Nanobody variants against a CARDB domain-containing protein

Target, CARDB domain-containing protein: MAVKISGVNLSANTTANIGQAGSNGGTYTVHILNRGTSSAFVQLGVGDSSATFDTSQKLLENTSVGVNESISFSPVVAGGSDYVIGRSTVANVNMVMMGHDE

Starting nanobody (the binder), numbered sequentially along the chain: QVQLVESGGGLVQAGGSLRLSCAASGLTSDTALDGWFRQAPGKEREFVAAIIFGVITEYADSVKGRFTISRDNSKNTQYLQMNSLKPEDTAVYYCAALALAPYSPTEYETYWGQGTQVTVSS

The predicted pose of the binder on its target:
Amino acid sequence: MAVKISGVNLSANTTANIGQAGSNGGTYTVHILNRGTSSAFVQLGVGDSSATFDTSQKLLENTSVGVNESISFSPVVAGGSDYVIGRSTVANVNMVMMGHDE
Amino acid sequence: QVQLVESGGGLVQAGGSLRLSCAASGLTSDTALDGWFRQAPGKEREFVAAIIFGVITEYADSVKGRFTISRDNSKNTQYLQMNSLKPEDTAVYYCAALALAPYSPTEYETYWGQGTQVTVSS
Repeated sequence: MAVKISGVNLSANTTANIGQAGSNGGTYTVHILNRGTSSAFVQLGVGDSSATFDTSQKLLENTSVGVNESISFSPVVAGGSDYVIGRSTVANVNMVMMGHDE
Repeated sequence: QVQLVESGGGLVQAGGSLRLSCAASGLTSDTALDGWFRQAPGKEREFVAAIIFGVITEYADSVKGRFTISRDNSKNTQYLQMNSLKPEDTAVYYCAALALAPYSPTEYETYWGQGTQVTVSS
């Protein structure tokens, strides 16, 4: 079991990887902070394609995060080499994942 | 150039206390995560404590109630206060920071210190 830390500062309306699970998968917590200038709607998911949502594994959809507000989602369970994926309607939404690879 | 430097490690008897420091240079104070991890000989590196977004604190179950993570933004320094130390806390302690890469407005990188040895004798 290995420690995993990664994150992304999202651009508006841009799907991006927060991180990638190890070859045996892993379990993580994702923290989201809106450092933008307006309220954000965020999406969070897990999938096997880089920076591409798999609708069957979407964990958060149209979830509101106000300016300077943070939310957390746990557990995020990913299969081997899966991506943990985020998107926001506004720029400067930070998403951080921390946990462990199996 | 980003550099994290740990200090404050050493030898202490069981039940004692130590405070570790991690001074950052080449980073802004708006890191997304500040954390402490440890590695004992023959073991994998394990999570100890973190501050996320400067406000959310998390601790490993094995250290809850004994360890406290904090940060002084004016000194760009994070701290780990370790009380009621046990021999099983013996390890090399590493600080970490998750911050935007120097040439990327979107991509975070994880930076690690070199480690400081903590030895708890019985």

All structures and effects on binding were computed, and none was tested experimentally.

1. Within the binder, changing leucine 33 to glutamine and isoleucine 56 to valine greatly decreased predicted affinity. In CDR1, Leu33 had packed against target Ile5 and Met98, whereas glutamine reached only Met98. Position 56 in CDR2 was marginal with either residue. A polar amide probably suited this hydrophobic patch poorly, although the edits were not separated. The starting design remained the parent sequence.

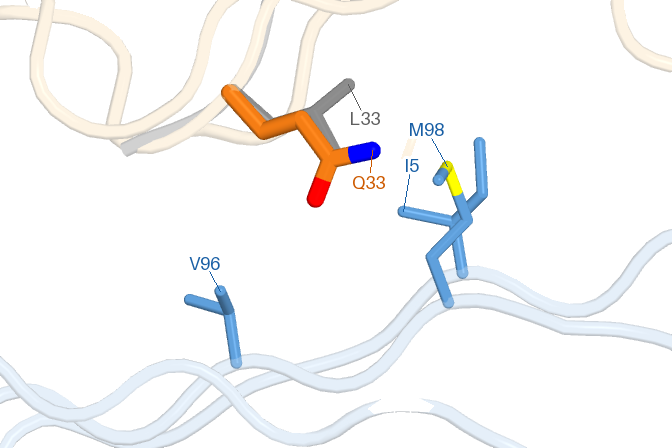
Leucine 33 to glutamine near target Ile5, Val96 and Met98, with the old side chain gray, the new one orange and target residues blue. Here and below, any dashes link polar atoms that lie close in one sampled model; the text counts only contacts that most of the models share.

2. Binding-wise, the variant with threonine 31 to proline, proline 105 to threonine and glutamate 107 to arginine was predicted to be improved. Binder positions 31 (CDR1) and 107 (CDR3) had no lasting target contact before or after, and position 105 kept its backbone hydrogen bond to target Asn9. Binder Leu33 gained packing against target Val96, while binder Thr106 stopped packing against Asn9. These shifts did not clearly explain the gain. All three edits were carried forward.

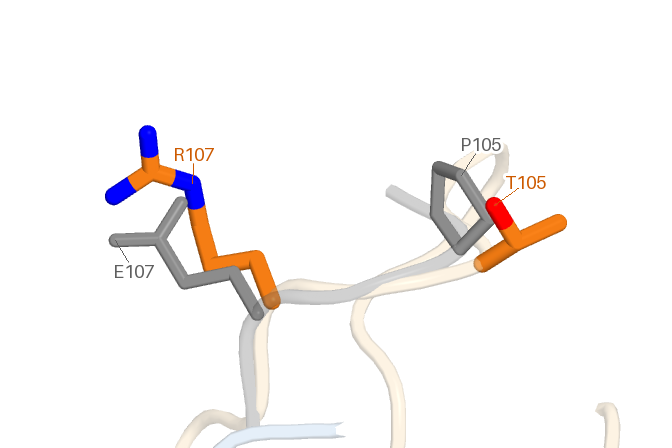
Proline 105 to threonine and glutamate 107 to arginine, with no target residue near enough to draw.

3. Isoleucine 56 to valine was tried with tyrosine 108 to isoleucine, and modeled binding dropped. In CDR3, Ile108 still lay against target Gly7, Val8 and Asn9, but lacked tyrosine's hydrogen bond to target Asn94. Val56 lost its faint contacts, and binder Leu33 came away from target Ile5 and Met98. The short, branched isoleucine may have been unable to reach Asn94. Neither edit was kept.

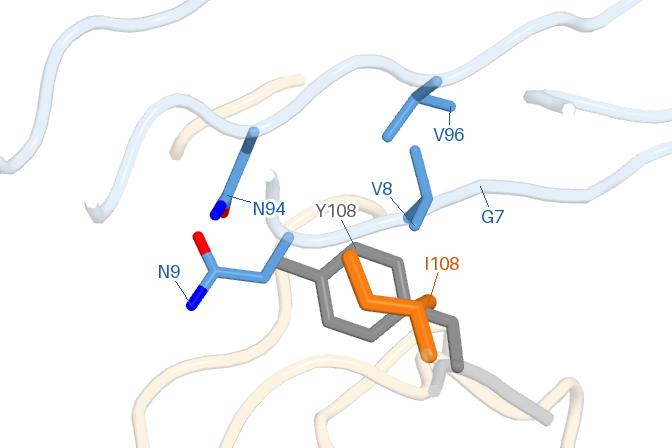
Tyrosine 108 to isoleucine beside target Gly7, Val8, Asn9 and Asn94.

4. With tyrosine 108 to methionine in place, predicted binding was stronger than for the parent sequence. Methionine preserved the packing on target Gly7, Val8 and Asn9 and rested against Asn94 instead of hydrogen bonding to it. That bond was evidently dispensable, and a long, flexible side chain seemed to fit the strand surface better. Met108 joined the parent sequence.

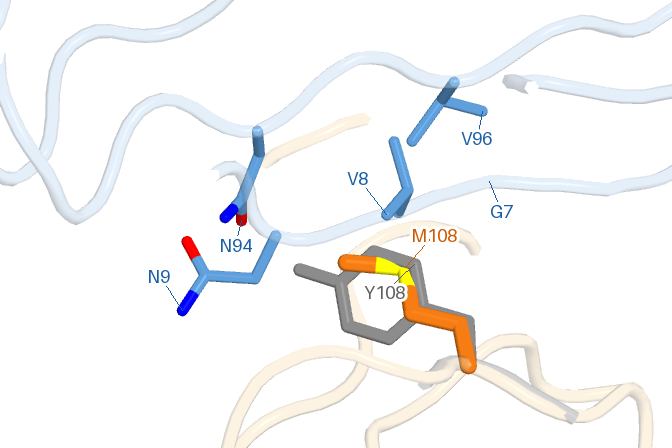
Tyrosine 108 to methionine beside target Gly7, Val8, Asn9 and Asn94.

5. The interface with threonine 106 to leucine and methionine 108 to phenylalanine was likely worse than that of the parent sequence. Leu106 retained the backbone pairing with target Asn9. Phe108 gained a backbone hydrogen bond to target Gly7 and packing on Val96, but no longer packed on Asn9. The rigid ring may have fitted less well, or leucine may have been responsible. Both edits were dropped.

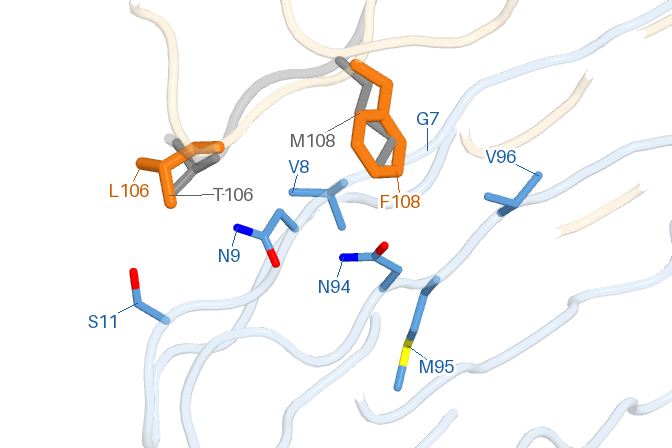
Methionine 108 to phenylalanine and threonine 106 to leucine near target Gly7 to Asn9, Asn94 and Val96.

6. Swapping alanine 50 to serine and threonine 106 to leucine left a weaker predicted binder. Ser50 in CDR2 still touched target Met98 and Leu106 still paired with target Asn9, but binder Glu58 lost its hydrogen bond to target His31. A hydroxyl beside methionine may have been unfavorable, though Leu106, shared with the previous variant, was also suspect. The parent sequence stood.

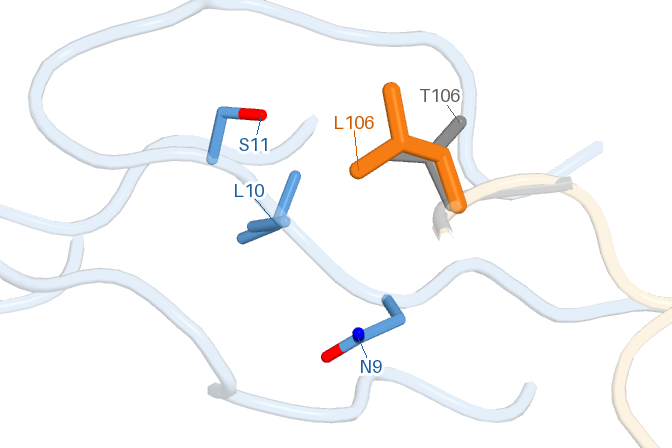
Threonine 106 to leucine near target Asn9, Leu10 and Ser11.

7. Changing valine 55 to arginine and threonine 110 to histidine increased the binder's predicted affinity. Val55 in CDR2 had made no stable contact, whereas arginine hydrogen bonded to target Ser70 and to Asn68, including its backbone. His110 in CDR3 kept threonine's hydrogen bond to the target Ile5 backbone and added packing there. The backbone at binder positions 30 and 31 also engaged target Arg35, while binder Leu33 and Phe37 lost some packing. Arginine's reach and multiple donors plausibly suited the polar strand, but either edit could have contributed. Both were carried forward.

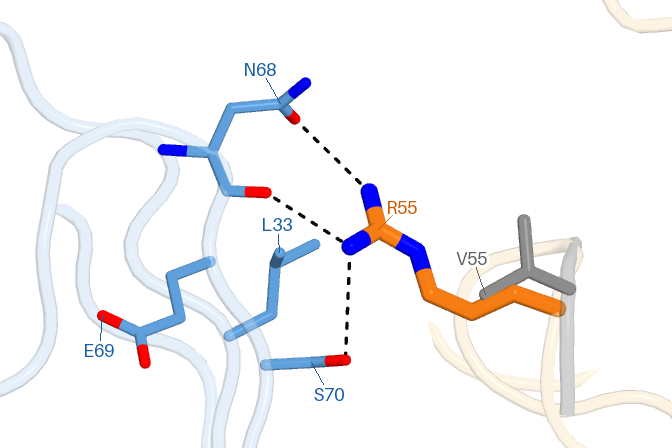
Valine 55 to arginine near target Asn68, Glu69 and Ser70.

8. For binding, the variant with leucine 98 to asparagine and threonine 106 to valine was modeled as impaired. Leu98 in CDR3 had packed on target Ser6 and Val96, and asparagine touched Ile5 instead. Binder His110 lost its hydrogen bond, while Val106 kept its backbone pairing. Losing nonpolar cover over Val96 was a plausible cause. The edits were discarded.

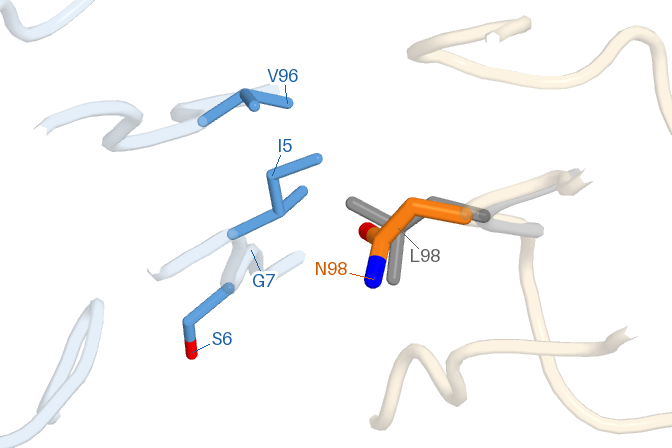
Leucine 98 to asparagine near target Ile5, Ser6 and Val96.

9. Threonine 106 to aspartate was tried, and binding held steady in the model. Both residues paired with target Asn9 through the backbone, which probably explained why a charged side chain was tolerated. The parent sequence kept threonine.

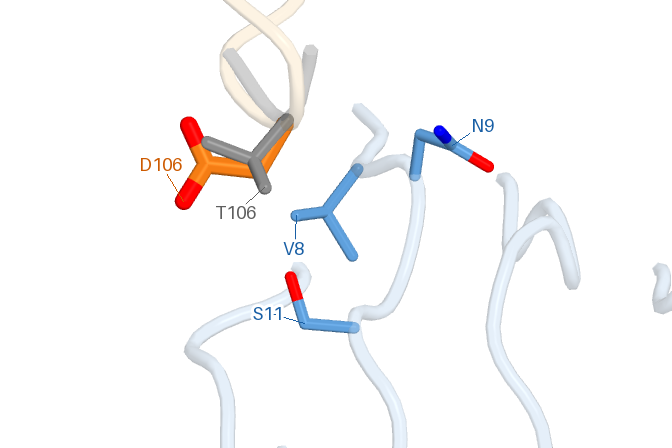
Threonine 106 to aspartate near target Val8, Asn9 and Ser11.

10. With aspartate 30 to histidine, predicted binding was about the same as for the parent sequence. This CDR1 position bonded to target Arg35 through its backbone in both cases, so the negative charge appeared unnecessary. Asp30 stayed.

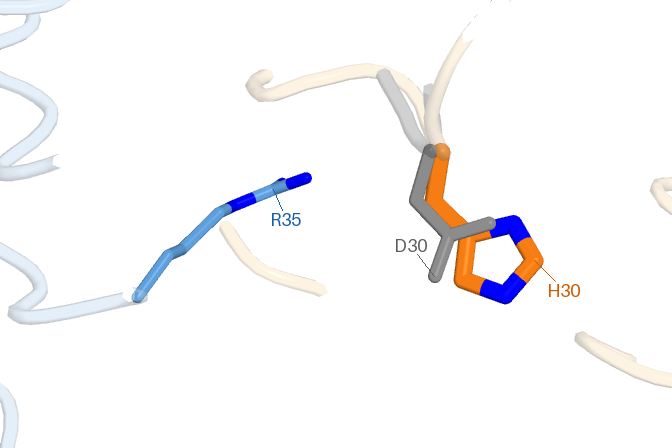
Aspartate 30 to histidine beside target Arg35.

11. The interface with phenylalanine 53 to histidine was likely about as good as that of the parent sequence. Phe53 in CDR2 had packed against target His31, Ile32, Leu33, Asn94 and Val96. Histidine retained all but Val96, which binder Ile52 picked up, though the CDR1 bonds to target Arg35 disappeared. A smaller aromatic ring apparently sufficed. Phe53 was retained.

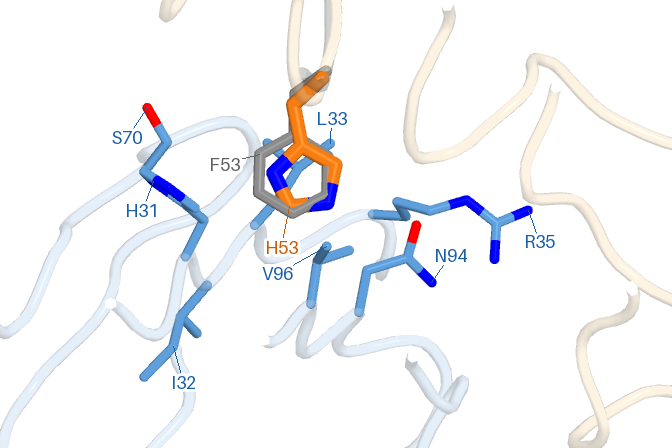
Phenylalanine 53 to histidine among target His31, Ile32, Leu33, Asn94 and Val96.

12. Exchanging phenylalanine 53 to serine and threonine 106 to tyrosine gave a much weaker predicted binder. Serine only grazed target Leu33, giving up the ring's broad packing, while Tyr106 maintained the backbone pairing with target Asn9. The vacated site was the likelier cause, although a cost from tyrosine could not be excluded. Neither edit was adopted.

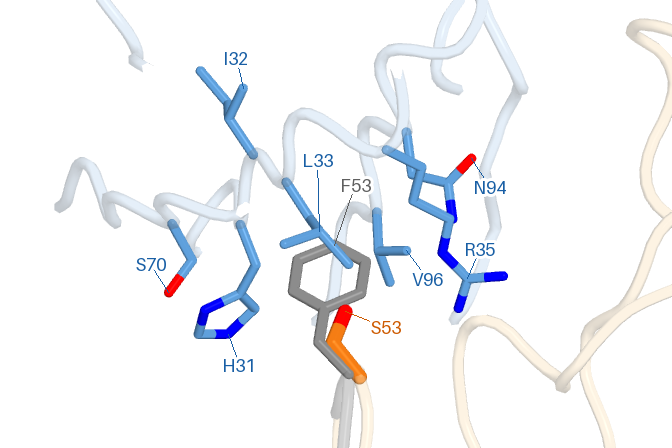
Phenylalanine 53 to serine near target His31, Leu33, Asn94 and Val96.

13. Within the binder, proline 31 to isoleucine with threonine 106 to valine did not appreciably alter predicted affinity. Both positions kept their backbone hydrogen bonds, to target Arg35 and Asn9 respectively. Binder Asp30 traded its backbone bond to Arg35 for a salt bridge. The tolerance of Val106 here suggested that Asn98 had caused the loss in variant 8. The parent sequence was unchanged.

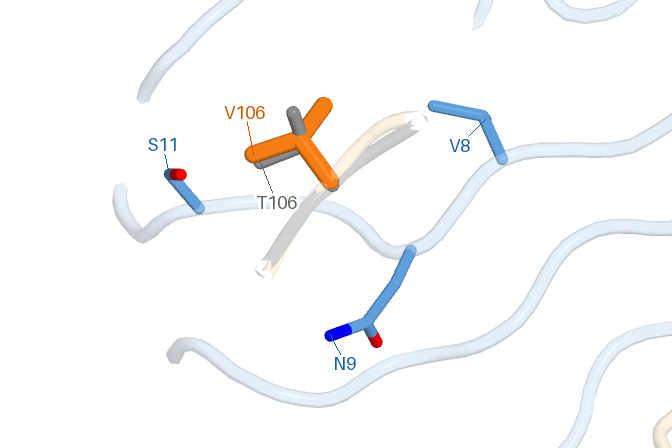
Threonine 106 to valine near target Val8, Asn9 and Ser11.

14. Binding-wise, the alanine 32 to serine variant was computed to be essentially unchanged. Ala32 in CDR1 had brushed target Arg35, Asn94 and Val96, and serine formed a hydrogen bond to Asn94. The new bond may only have repaid the cost of removing water from the hydroxyl. Alanine stayed.

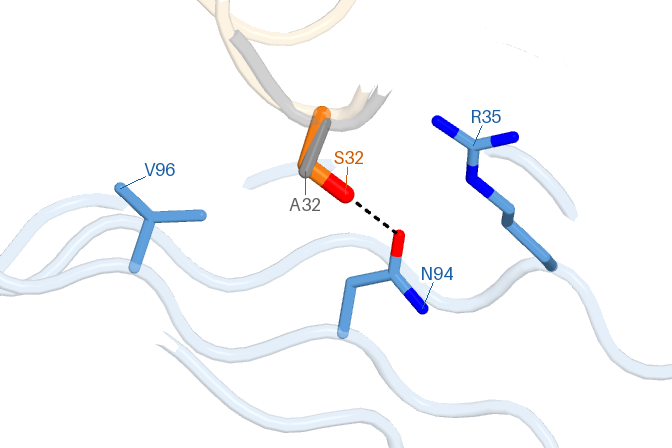
Alanine 32 to serine near target Arg35, Asn94 and Val96.

15. Leucine 33 to phenylalanine, threonine 105 to serine and methionine 108 to tryptophan were tried together, and modeled binding fell sharply. Binder Phe33 added target Met98 to its Ile5 contact, while Ser105 and Trp108 kept their predecessors' partners. However, the CDR1 bonds to target Arg35 were lost, as was binder Ala50's packing on Met98. The two bulky rings may have displaced neighboring residues, but the contacts did not account for so large a drop. None of the edits was kept.

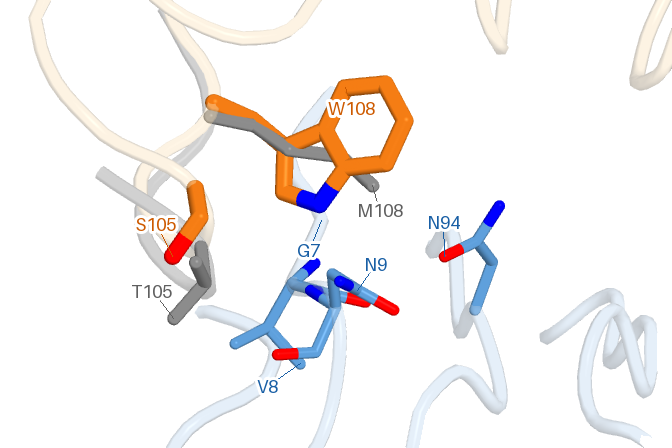
Methionine 108 to tryptophan and threonine 105 to serine near target Gly7, Val8, Asn9 and Asn94.

16. With aspartate 30 to proline, glutamate 58 to leucine and histidine 110 to leucine in place, predicted binding roughly matched the parent sequence. CDR1 released target Arg35, and Leu58 in CDR2 packed on target Met98 as glutamate had. Leu110 could not hydrogen bond to target Ile5 but still packed on it, joined by binder Phe37 and Leu98. Extra hydrophobic contact may have offset the missing bonds. The edits were not carried forward.

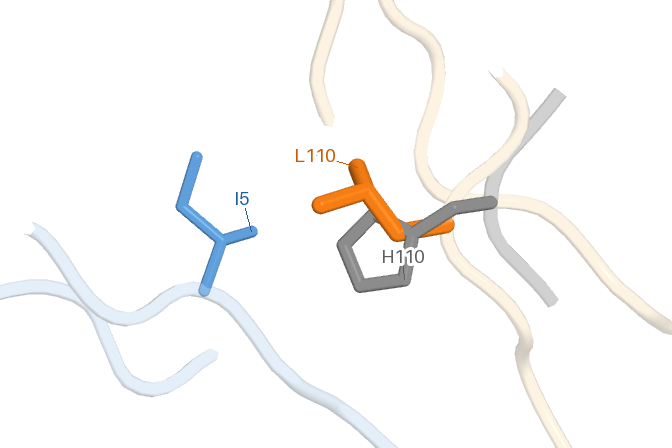
Histidine 110 to leucine beside target Ile5.

17. The interface with phenylalanine 53 to glycine and threonine 106 to aspartate was likely worse than that of the parent sequence. Glycine made only glancing contact with target Leu33 and Arg35, and binder Arg55 lost hydrogen bonds to target Asn68 and Ser70. Binder Ala32 and Ile52 picked up some of the abandoned packing. Asp106 kept its backbone pairing and had been neutral alone, which implicated removal of the ring. The parent sequence was retained.

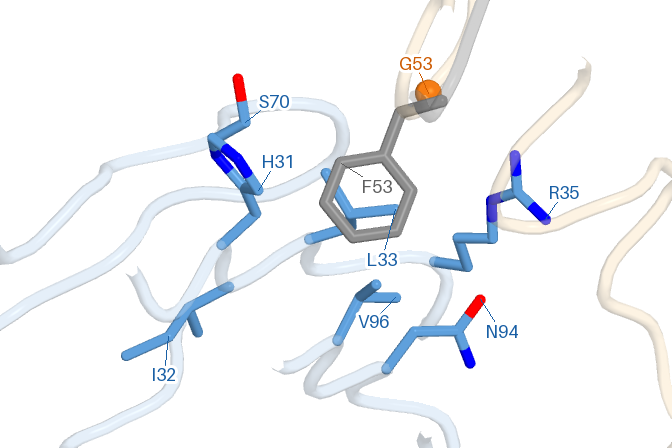
Phenylalanine 53 to glycine near target His31, Leu33, Arg35 and Val96.

18. Swapping phenylalanine 53 to isoleucine, arginine 55 to glutamate and threonine 105 to isoleucine left the nanobody a weaker predicted binder. Ile53 covered target His31 and Leu33 but missed Ile32, Asn94 and Val96. Glu55 bonded to target Ser70 but not Asn68, whose backbone carbonyl would need a donor, and its charge may have clashed with neighboring target Glu69. Ile105 kept its backbone bond to target Asn9. Either CDR2 edit could have explained the loss, and all three edits were dropped.

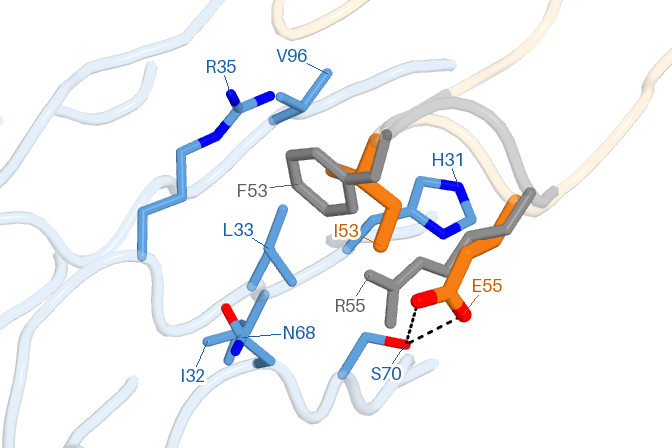
Phenylalanine 53 to isoleucine and arginine 55 to glutamate near target His31, Leu33, Asn68 and Ser70.

The best design was variant 7, carrying Pro31, Arg55, Thr105, Arg107, Met108 and His110. It was predicted to bind far better than the starting nanobody, with a confidently modeled interface.

Final sequence: QVQLVESGGGLVQAGGSLRLSCAASGLTSDPALDGWFRQAPGKEREFVAAIIFGRITEYADSVKGRFTISRDNSKNTQYLQMNSLKPEDTAVYYCAALALAPYSTTRMEHYWGQGTQVTVSS

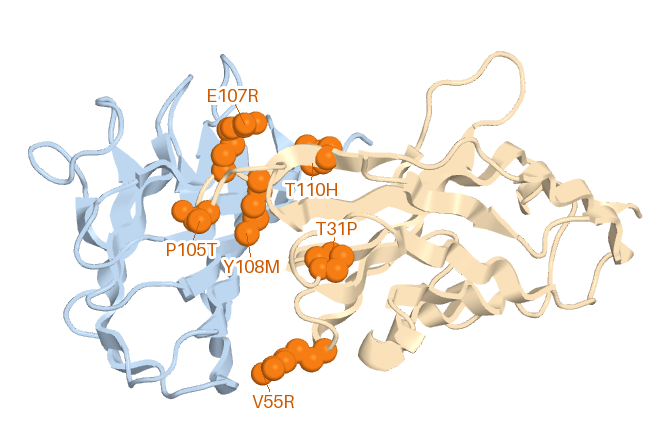
The final complex, with the target pale blue, the binder pale orange and side chains that differ from the start shown as orange spheres.

Against this target, the predictions favored an aromatic ring at binder position 53, phenylalanine or histidine, over target His31, Ile32, Leu33 and Asn94. They favored flexible methionine at 108 along target Gly7 to Asn9, the only gain traced to a single edit. The best design also placed leucines at 33 and 98 against target Ile5 and Val96, a long hydrogen-bond donor at 55 toward target Asn68 and Ser70, and a side chain at 110 that packed on Ile5. Binder positions 30, 31, 105 and 106 bonded through their backbones, and several substitutions at 30, 31 and 106 were tolerated without gain.

The predictions argued against small or branched residues at binder position 53 and polar amides at 33 or 98. They also disfavored glutamate at 55, leucine at 106, and isoleucine, phenylalanine or tryptophan at 108, although all these warnings came from variants with several edits.